# Editing an antibody against a helix-turn-helix domain protein

The target was a helix-turn-helix domain protein, and the sequence used may represent just one domain of it. Its binding site combined loops, strands and part of a helix, offering both nonpolar and charged side chains.

Target sequence: MPALPGYYTVAEAAERLGYASPSTIKNGCQAGKIPAYKVAKTWLIPEDWVLQQEKETPKGQGNRGGERKM

The binder was an antibody Fv, a pair of heavy and light variable domains.

Starting sequences: VH: QVQLQQSGPRLVRPSQTLSLTCAISGDSISNSRVAWSWIRQSPSRGLEWLGRTLFLLEWVDDYAVSVKSRITVNPDTSRNQFTLQLNSVTPEDTALYYCARATSSGGRTPSYFDYWGQGTLVTVSS VL: QSALTQPASVSGSPGQSITISCTGTSSDIGGYDRVSWYQQHPDKAPKVLLYEVSKRPSGVSSRFSGSKSGNTASLTISGLQAEDQADYHCSSYDLFIPSVFGGGTKLTVL

Modelled complex:
Amino acid sequence: MPALPGYYTVAEAAERLGYASPSTIKNGCQAGKIPAYKVAKTWLIPEDWVLQQEKETPKGQGNRGGERKM
Amino acid sequence: QVQLQQSGPRLVRPSQTLSLTCAISGDSISNSRVAWSWIRQSPSRGLEWLGRTLFLLEWVDDYAVSVKSRITVNPDTSRNQFTLQLNSVTPEDTALYYCARATSSGGRTPSYFDYWGQGTLVTVSS
Amino acid sequence: QSALTQPASVSGSPGQSITISCTGTSSDIGGYDRVSWYQQHPDKAPKVLLYEVSKRPSGVSSRFSGSKSGNTASLTISGLQAEDQADYHCSSYDLFIPSVFGGGTKLTVL
């Protein structure tokens, strides 16, 4: 589902933050740890949150808890 | 130019529901780049954000924790307006109520209020 | 209580510069560049002076400038004029509250 201006999908946020899989971001949204709106069965994550996380946790560090493909 | 015109009663009895309307001209309530908000002001609390509604593929709402159990903000697309409904009011809800449009630059999430209604002083008293 | 701390009052003379502070946390002011400032004259609705820390809407005098450092945002009014006497409110985006306000600052022009 395409993002609205000012929001990231789970996949977009995962890519931007360096996660190997969207699962870490999706689980964070479901747990209420990531501020996001659930709209039409998709998570919309505010751009501001994603960009702030990028400043605090450069790509690569965000991959440490992600789902691995074998 | 965007204008927000408020209407609604000024006196509400305790335990009743406070209802206010904000009519929008110069913009559409369905504008997905903005949010439609209610803010109140009192001497003891200053400005206090109460809640908002915005259209992100569907209507979504955000409410302040302090009023979340009692508040509803409803869009009315046919009349291009939105309402505040605050249930079970007490004298602590006496305040000057504003509606406001929240926006941002560059299509980012709404974060500042560029247009305000004229304000409605609501007194909650027996 | 307000989430952001402002001084209750400040004063200055015509022609001077004054600065009003707004202090929050890393989850609001420190975490985002989405601080806004509002001027409110008696019996009037607030009017936005600055948004996104330092941006001025069309029609707002360049005497109003904004900045932030860490968790503190600042509004500076240079060349103070009598009509600047008003209440000033800061606001910031917060992770779980789309907007939080400071307690407000009453500016007196002597």

Residues are numbered sequentially along each chain, not by an antibody scheme, and binder residues are labelled heavy or light. All structures and changes in binding were computed, and none was checked by experiment.

At the start, the binder's CDR-H2 loop lay against target Met1, Leu4, Tyr7, Tyr37 and Val39. CDR-H3 reached target Gly6, Tyr7, Pro46 and Asp48, while the light chain met target Pro35, Asp48 and Trp49.

## Step 1

Heavy arginine 52 was changed to glutamate, heavy glutamate 58 to isoleucine, and light glycine 31 to asparagine. The arginine had hydrogen-bonded to target Tyr37, the glutamate had rested against target Val39, and the glycine had grazed target Gln52.

The model estimated that these edits diminished binding, so the starting design remained the running best. The variant could not be placed reliably on the target. Reversing the charge beside target Tyr37 may have hurt, but no single edit could be blamed.

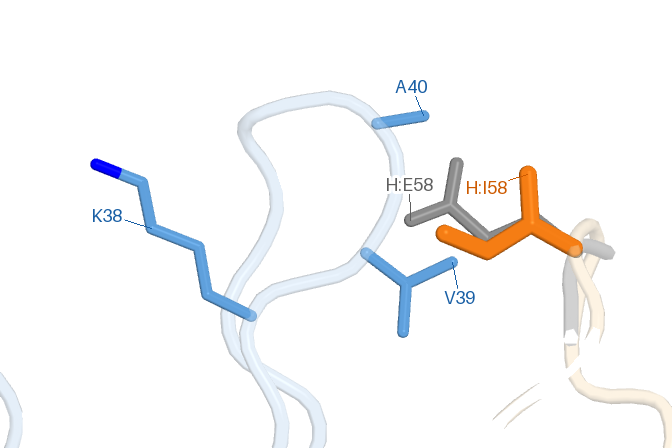
Heavy glutamate 58 to isoleucine, with the old side chain gray, the new one orange, and target Lys38, Val39 and Ala40 blue. Only one of the repeated predictions is pictured each time, with dashes for its possible hydrogen bonds; the text follows the consensus of the predictions, so the two can differ.

## Step 2

Heavy leucine 56, in CDR-H2, was changed to isoleucine. The leucine had nestled against target Leu4, Tyr7 and Tyr37.

This sequence was predicted to bind about as tightly as before, and the edit was not kept. Isoleucine lost target Leu4 but retained both tyrosines, suggesting that either nonpolar shape could serve beside those rings.

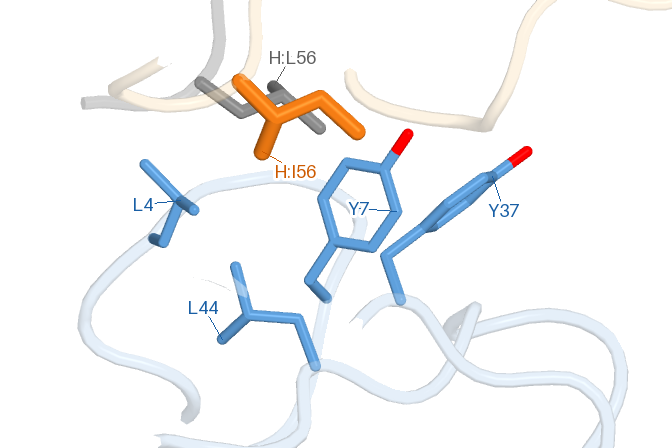
Heavy leucine 56 to isoleucine, with target Leu4, Tyr7, Tyr37 and Leu44.

## Step 3

Heavy glycine 107, in CDR-H3, was changed to serine, and light tyrosine 93, in CDR-L3, to leucine. The glycine had shared a backbone hydrogen bond with target Gly6, and the tyrosine had leaned on target Asp48.

In predicted binding, the pair was an improvement, and it became the running best. Serine kept the backbone bond and added contact with target Pro5, while leucine still met target Asp48. Light Leu95 gained target Pro46 and Asp48, and light Phe96 gained target Lys33, although heavy Arg108 lost its salt bridge to target Asp48. Broader packing may have outweighed that loss, but the credit could not be divided between the edits.

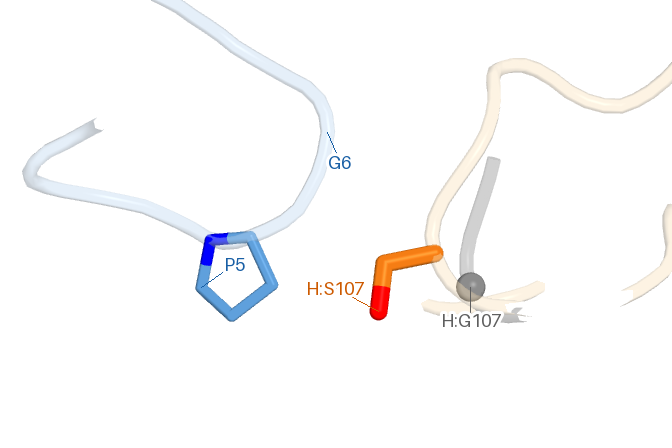
Heavy glycine 107 to serine near target Pro5 and Gly6, with the old binder laid onto the new pose.

## Step 4

Heavy threonine 109, in CDR-H3, was changed to proline. In the running best, the threonine had only brushed target Tyr7 and Asp48.

On this binder, proline was predicted to loosen binding, and it was dropped. It sat against target Gly6, Tyr7 and Pro46, so the contacts did not explain the decline.

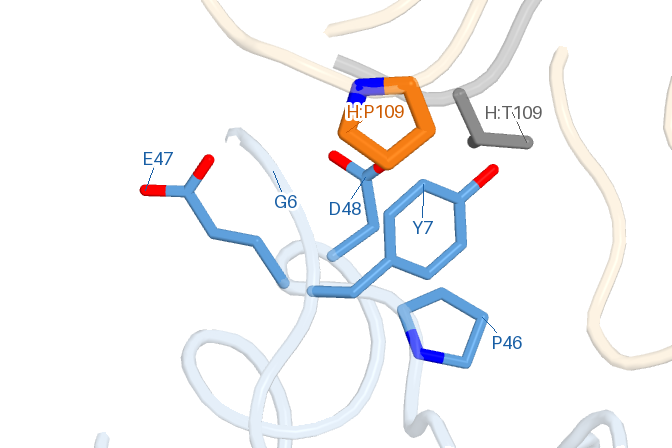
Heavy threonine 109 to proline, with target Gly6, Tyr7, Pro46, Glu47 and Asp48.

## Step 5

Heavy aspartate 61 was changed to tryptophan, heavy threonine 109 to proline, and light leucine 95 to threonine. The aspartate, in CDR-H2, had made no lasting target contact, and heavy Thr109 had skimmed target Tyr7 and Asp48. The leucine, in CDR-L3, had touched target Pro35, Pro46, Asp48 and Trp49.

Predicted recognition of the target improved greatly, and all three edits entered the running best. Heavy Trp61 grazed target Tyr37, heavy Pro109 met target Gly6, Tyr7 and Pro46, and light Thr95 retained only target Pro35. Since proline alone had hurt, the gain apparently required one or both companion edits. Perhaps shrinking light 95 eased crowding around target Pro46, although no variant tested that separately.

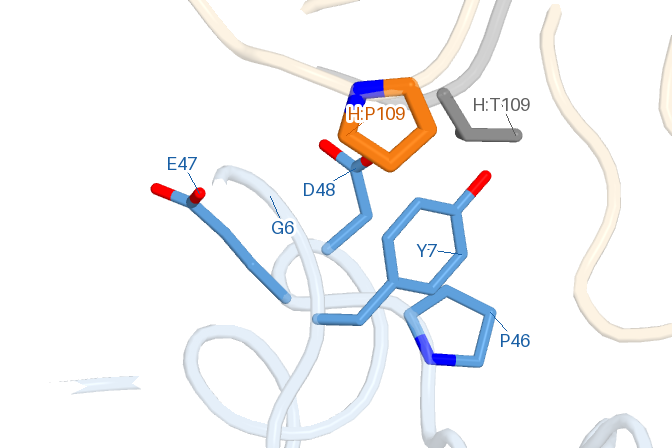
Heavy threonine 109 to proline, shown among target Gly6, Tyr7, Pro46, Glu47 and Asp48.

## Step 6

Light threonine 95 was changed to valine, and light phenylalanine 96 to glycine. Both had contacted target Pro35, and the phenylalanine had also covered target Lys33 and Ile34.

The model estimated that these edits sharply diminished binding, and they were discarded. Valine held no stable contact, and glycine scarcely reached target Pro35. Removing a broad aromatic ring from this target loop was a plausible cause, though valine may have contributed.

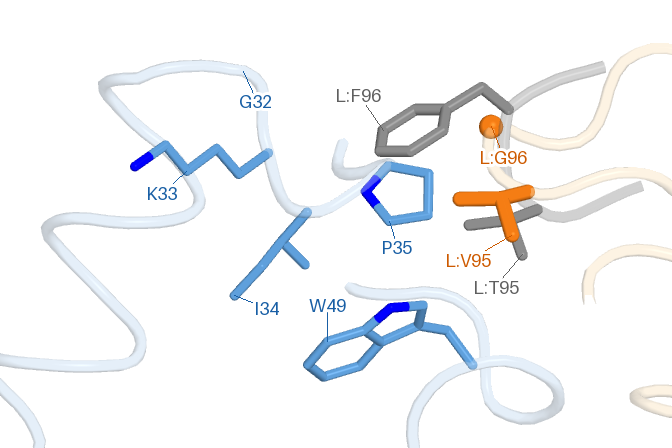
Light phenylalanine 96 to glycine and threonine 95 to valine, with target Lys33, Ile34, Pro35 and Trp49.

## Step 7

Heavy serine 32, in CDR-H1, was changed to isoleucine. The serine had no regular partner on the target.

The sequence was predicted to bind with roughly unchanged tightness, so the running best stood. Isoleucine found no partner either, probably lying too far away for its nonpolar surface to matter.

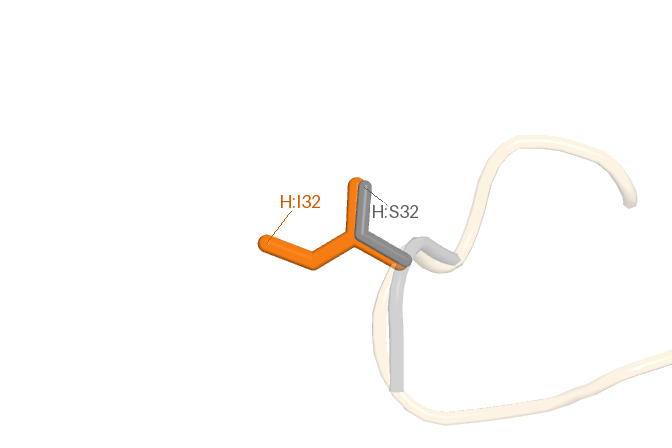
Heavy serine 32 to isoleucine, with no target residue close enough to draw.

## Step 8

Heavy serine 107 was changed to arginine. The serine had touched target Pro5 and made the backbone hydrogen bond to target Gly6.

For predicted binding this was a large setback, and serine stayed. Arginine reached target Glu47 but gave up both earlier contacts. Its long side chain probably could not fit where glycine and serine had let the backbones meet.

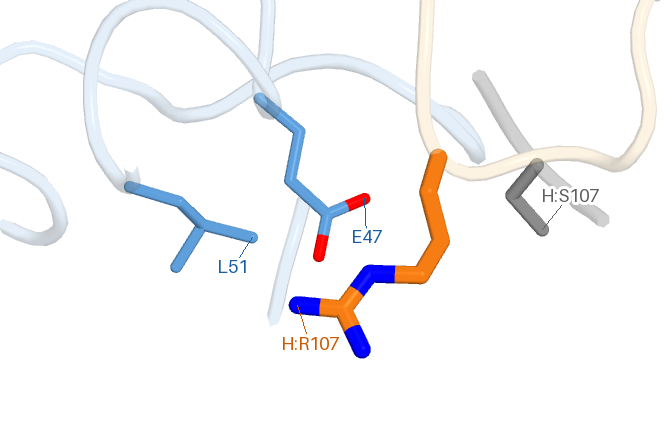
Heavy serine 107 to arginine near target Glu47 and Leu51, with the old binder laid onto the new pose.

## Step 9

Heavy tryptophan 59, in CDR-H2, was changed to alanine. The tryptophan had not consistently touched the target.

The edited binder was expected to bind much like the running best and was not adopted. Alanine also stayed clear of the target, suggesting that the large ring had added little to the interface.

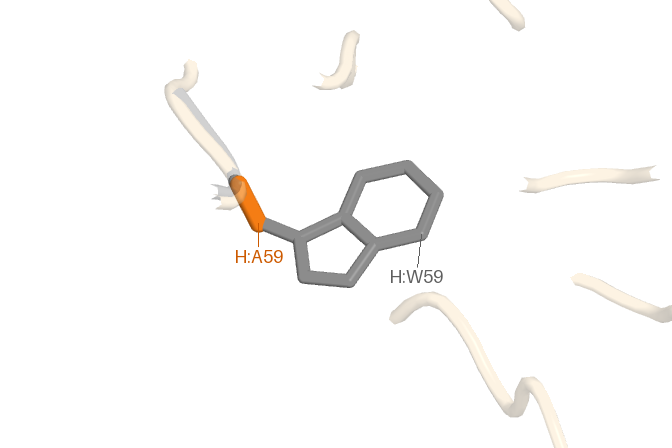
Heavy tryptophan 59 to alanine, with no target residue near enough to show.

## Step 10

Light tyrosine 32, in CDR-L1, was changed to glycine. The tyrosine had lain against Asp48 and Gln52 on the target helix.

Modelled recognition was far poorer in this variant, so tyrosine was retained. Glycine merely brushed target Lys55, and light Phe96 lost target Lys33. Heavy Leu57 gained target Met1, heavy Pro109 gained target Glu47, and light Ser26 formed a backbone hydrogen bond to target Gln52. These gains apparently could not replace a ring covering the helix.

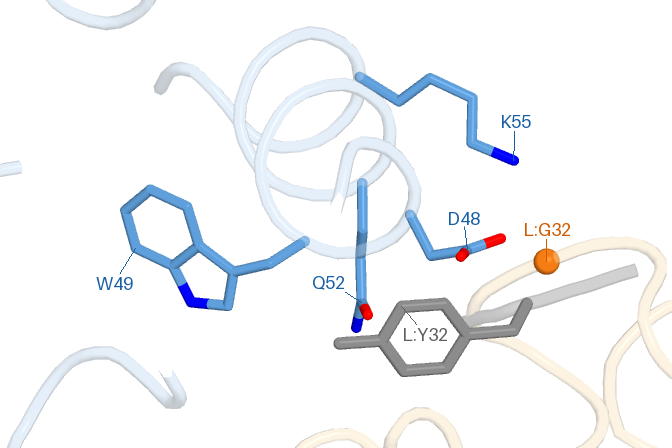
Light tyrosine 32 to glycine, with target Asp48, Trp49, Gln52 and Lys55.

## Step 11

Heavy serine 111, in CDR-H3, was changed to glycine. The serine had made no persistent target contact.

The model estimated that the edit boosted binding, and it joined the running best. Glycine did not engage the target either, but nearby heavy Pro109 gained target Glu47. Glycine permits unusual backbone angles and may have let the loop settle more favorably.

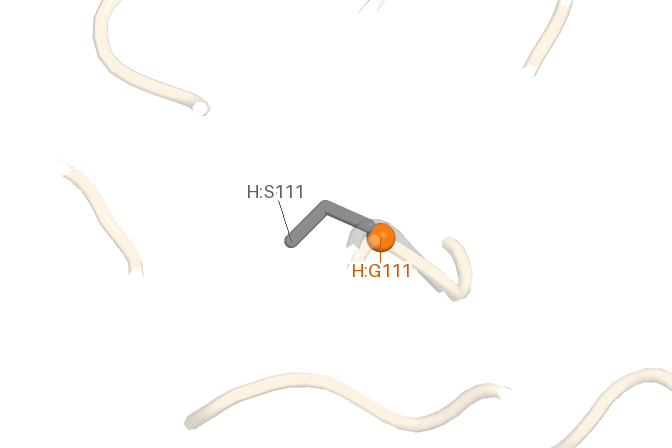
Heavy serine 111 to glycine, with no target residue within drawing range.

## Step 12

Light aspartate 33, in CDR-L1, was changed to glutamate. The aspartate had lacked a stable target contact.

In predicted binding this was neither a gain nor a loss, and it was not carried forward. Glutamate kept the charge and still found no partner, which probably explained the tie.

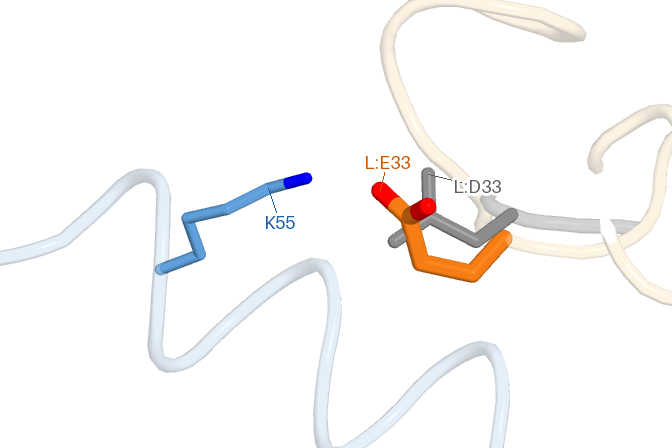
Light aspartate 33 to glutamate, with target Lys55.

## Step 13

Heavy proline 109 was changed to glutamine. The proline had fitted against target Gly6, Tyr7, Pro46 and Glu47.

With glutamine, the binder was predicted to hold the target more loosely, so proline stayed. Glutamine touched target Tyr7 and hydrogen-bonded to target Asp48 but lost the other contacts. In this background, compact packing seemed worth more than the new hydrogen bond.

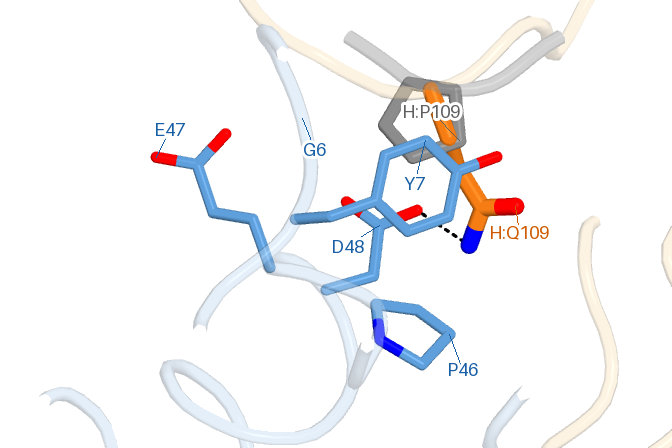
Heavy proline 109 to glutamine, with target Gly6, Tyr7, Pro46, Glu47 and Asp48.

## Step 14

Heavy proline 109, still seated against target Gly6, Tyr7, Pro46 and Glu47, was changed to arginine.

Predicted recognition was much poorer than in the running best, and the edit was rejected. No dependable bound structure emerged, leaving its contacts unknown. Although the acidic target Glu47 and Asp48 were nearby, arginine may have been too bulky for this spot.

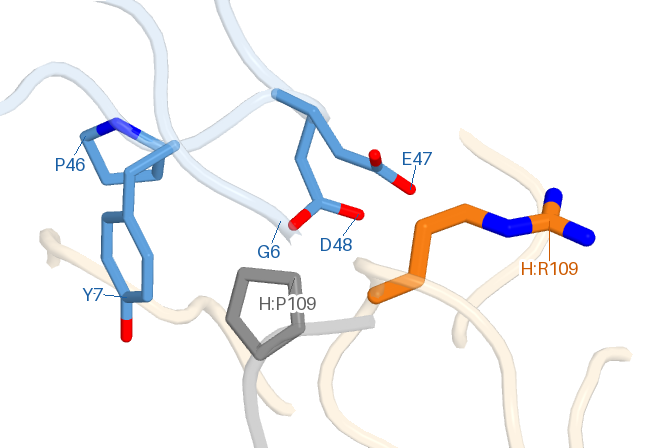
Heavy proline 109 to arginine, laid onto the earlier design's pose, with target Gly6, Tyr7, Pro46, Glu47 and Asp48.

## Step 15

Heavy arginine 52, in CDR-H2, was changed to lysine, and light leucine 93 to alanine. The arginine had hydrogen-bonded to target Tyr37, and the leucine had rested on target Asp48.

This sequence was predicted to bind far more loosely and was set aside. Lysine preserved the hydrogen bond, but alanine lost target Asp48, and heavy Asp62 no longer packed against target Tyr37. Heavy Leu56 gained target Leu44, and light Arg34 added packing against target Asp48. The lost packing may have been costly, but either edit could have been responsible.

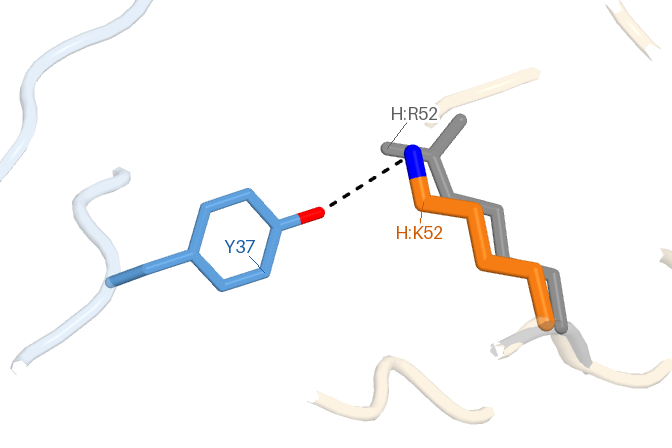
Heavy arginine 52 to lysine, with target Tyr37.

## The final design

The overall best came from step 11. It differed from the start by heavy Trp61, Ser107, Pro109 and Gly111, and light Leu93 and Thr95. Its predicted binding was far better than the starting design's, and its interface was modelled with confidence.

Final sequences: VH: QVQLQQSGPRLVRPSQTLSLTCAISGDSISNSRVAWSWIRQSPSRGLEWLGRTLFLLEWVWDYAVSVKSRITVNPDTSRNQFTLQLNSVTPEDTALYYCARATSSGSRPPGYFDYWGQGTLVTVSS VL: QSALTQPASVSGSPGQSITISCTGTSSDIGGYDRVSWYQQHPDKAPKVLLYEVSKRPSGVSSRFSGSKSGNTASLTISGLQAEDQADYHCSSLDTFIPSVFGGGTKLTVL

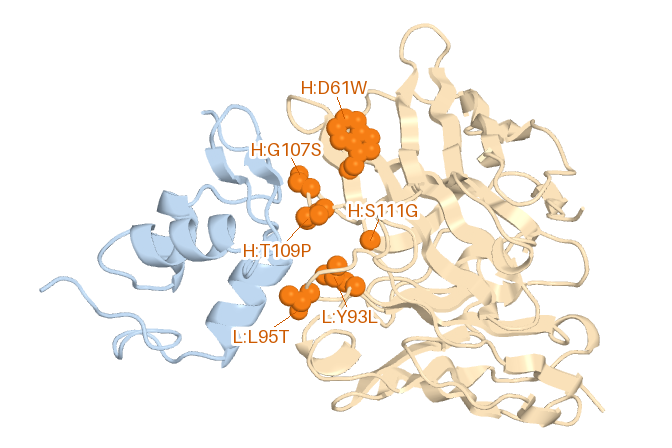
The final complex, with the target pale blue, the binder pale orange, and side chains that differ from the start as orange spheres.

## What this target wants from a binder

The predictions favored a small residue at heavy 107, allowing a backbone bond to target Gly6, and glycine at heavy 111. Proline at heavy 109 beat glutamine and arginine beside target Tyr7 and Pro46, but displaced threonine only in company with heavy Trp61 and light Thr95.

On the light chain, the favored design placed aromatic Tyr32 against the target helix and Phe96 over the loop around target Pro35. Light Leu93 touched target Asp48, and light Arg34 formed a salt bridge with it. Heavy Arg52 and Asp62 hydrogen-bonded to target Tyr37, beside nonpolar heavy Val60 and either leucine or isoleucine at heavy 56.

The predictions argued against arginine at heavy 107 or 109 and glycine at light 32. They also disfavored combinations that replaced heavy Arg52 or trimmed light 93 to alanine or light 96 to glycine, although those edits were never tried alone.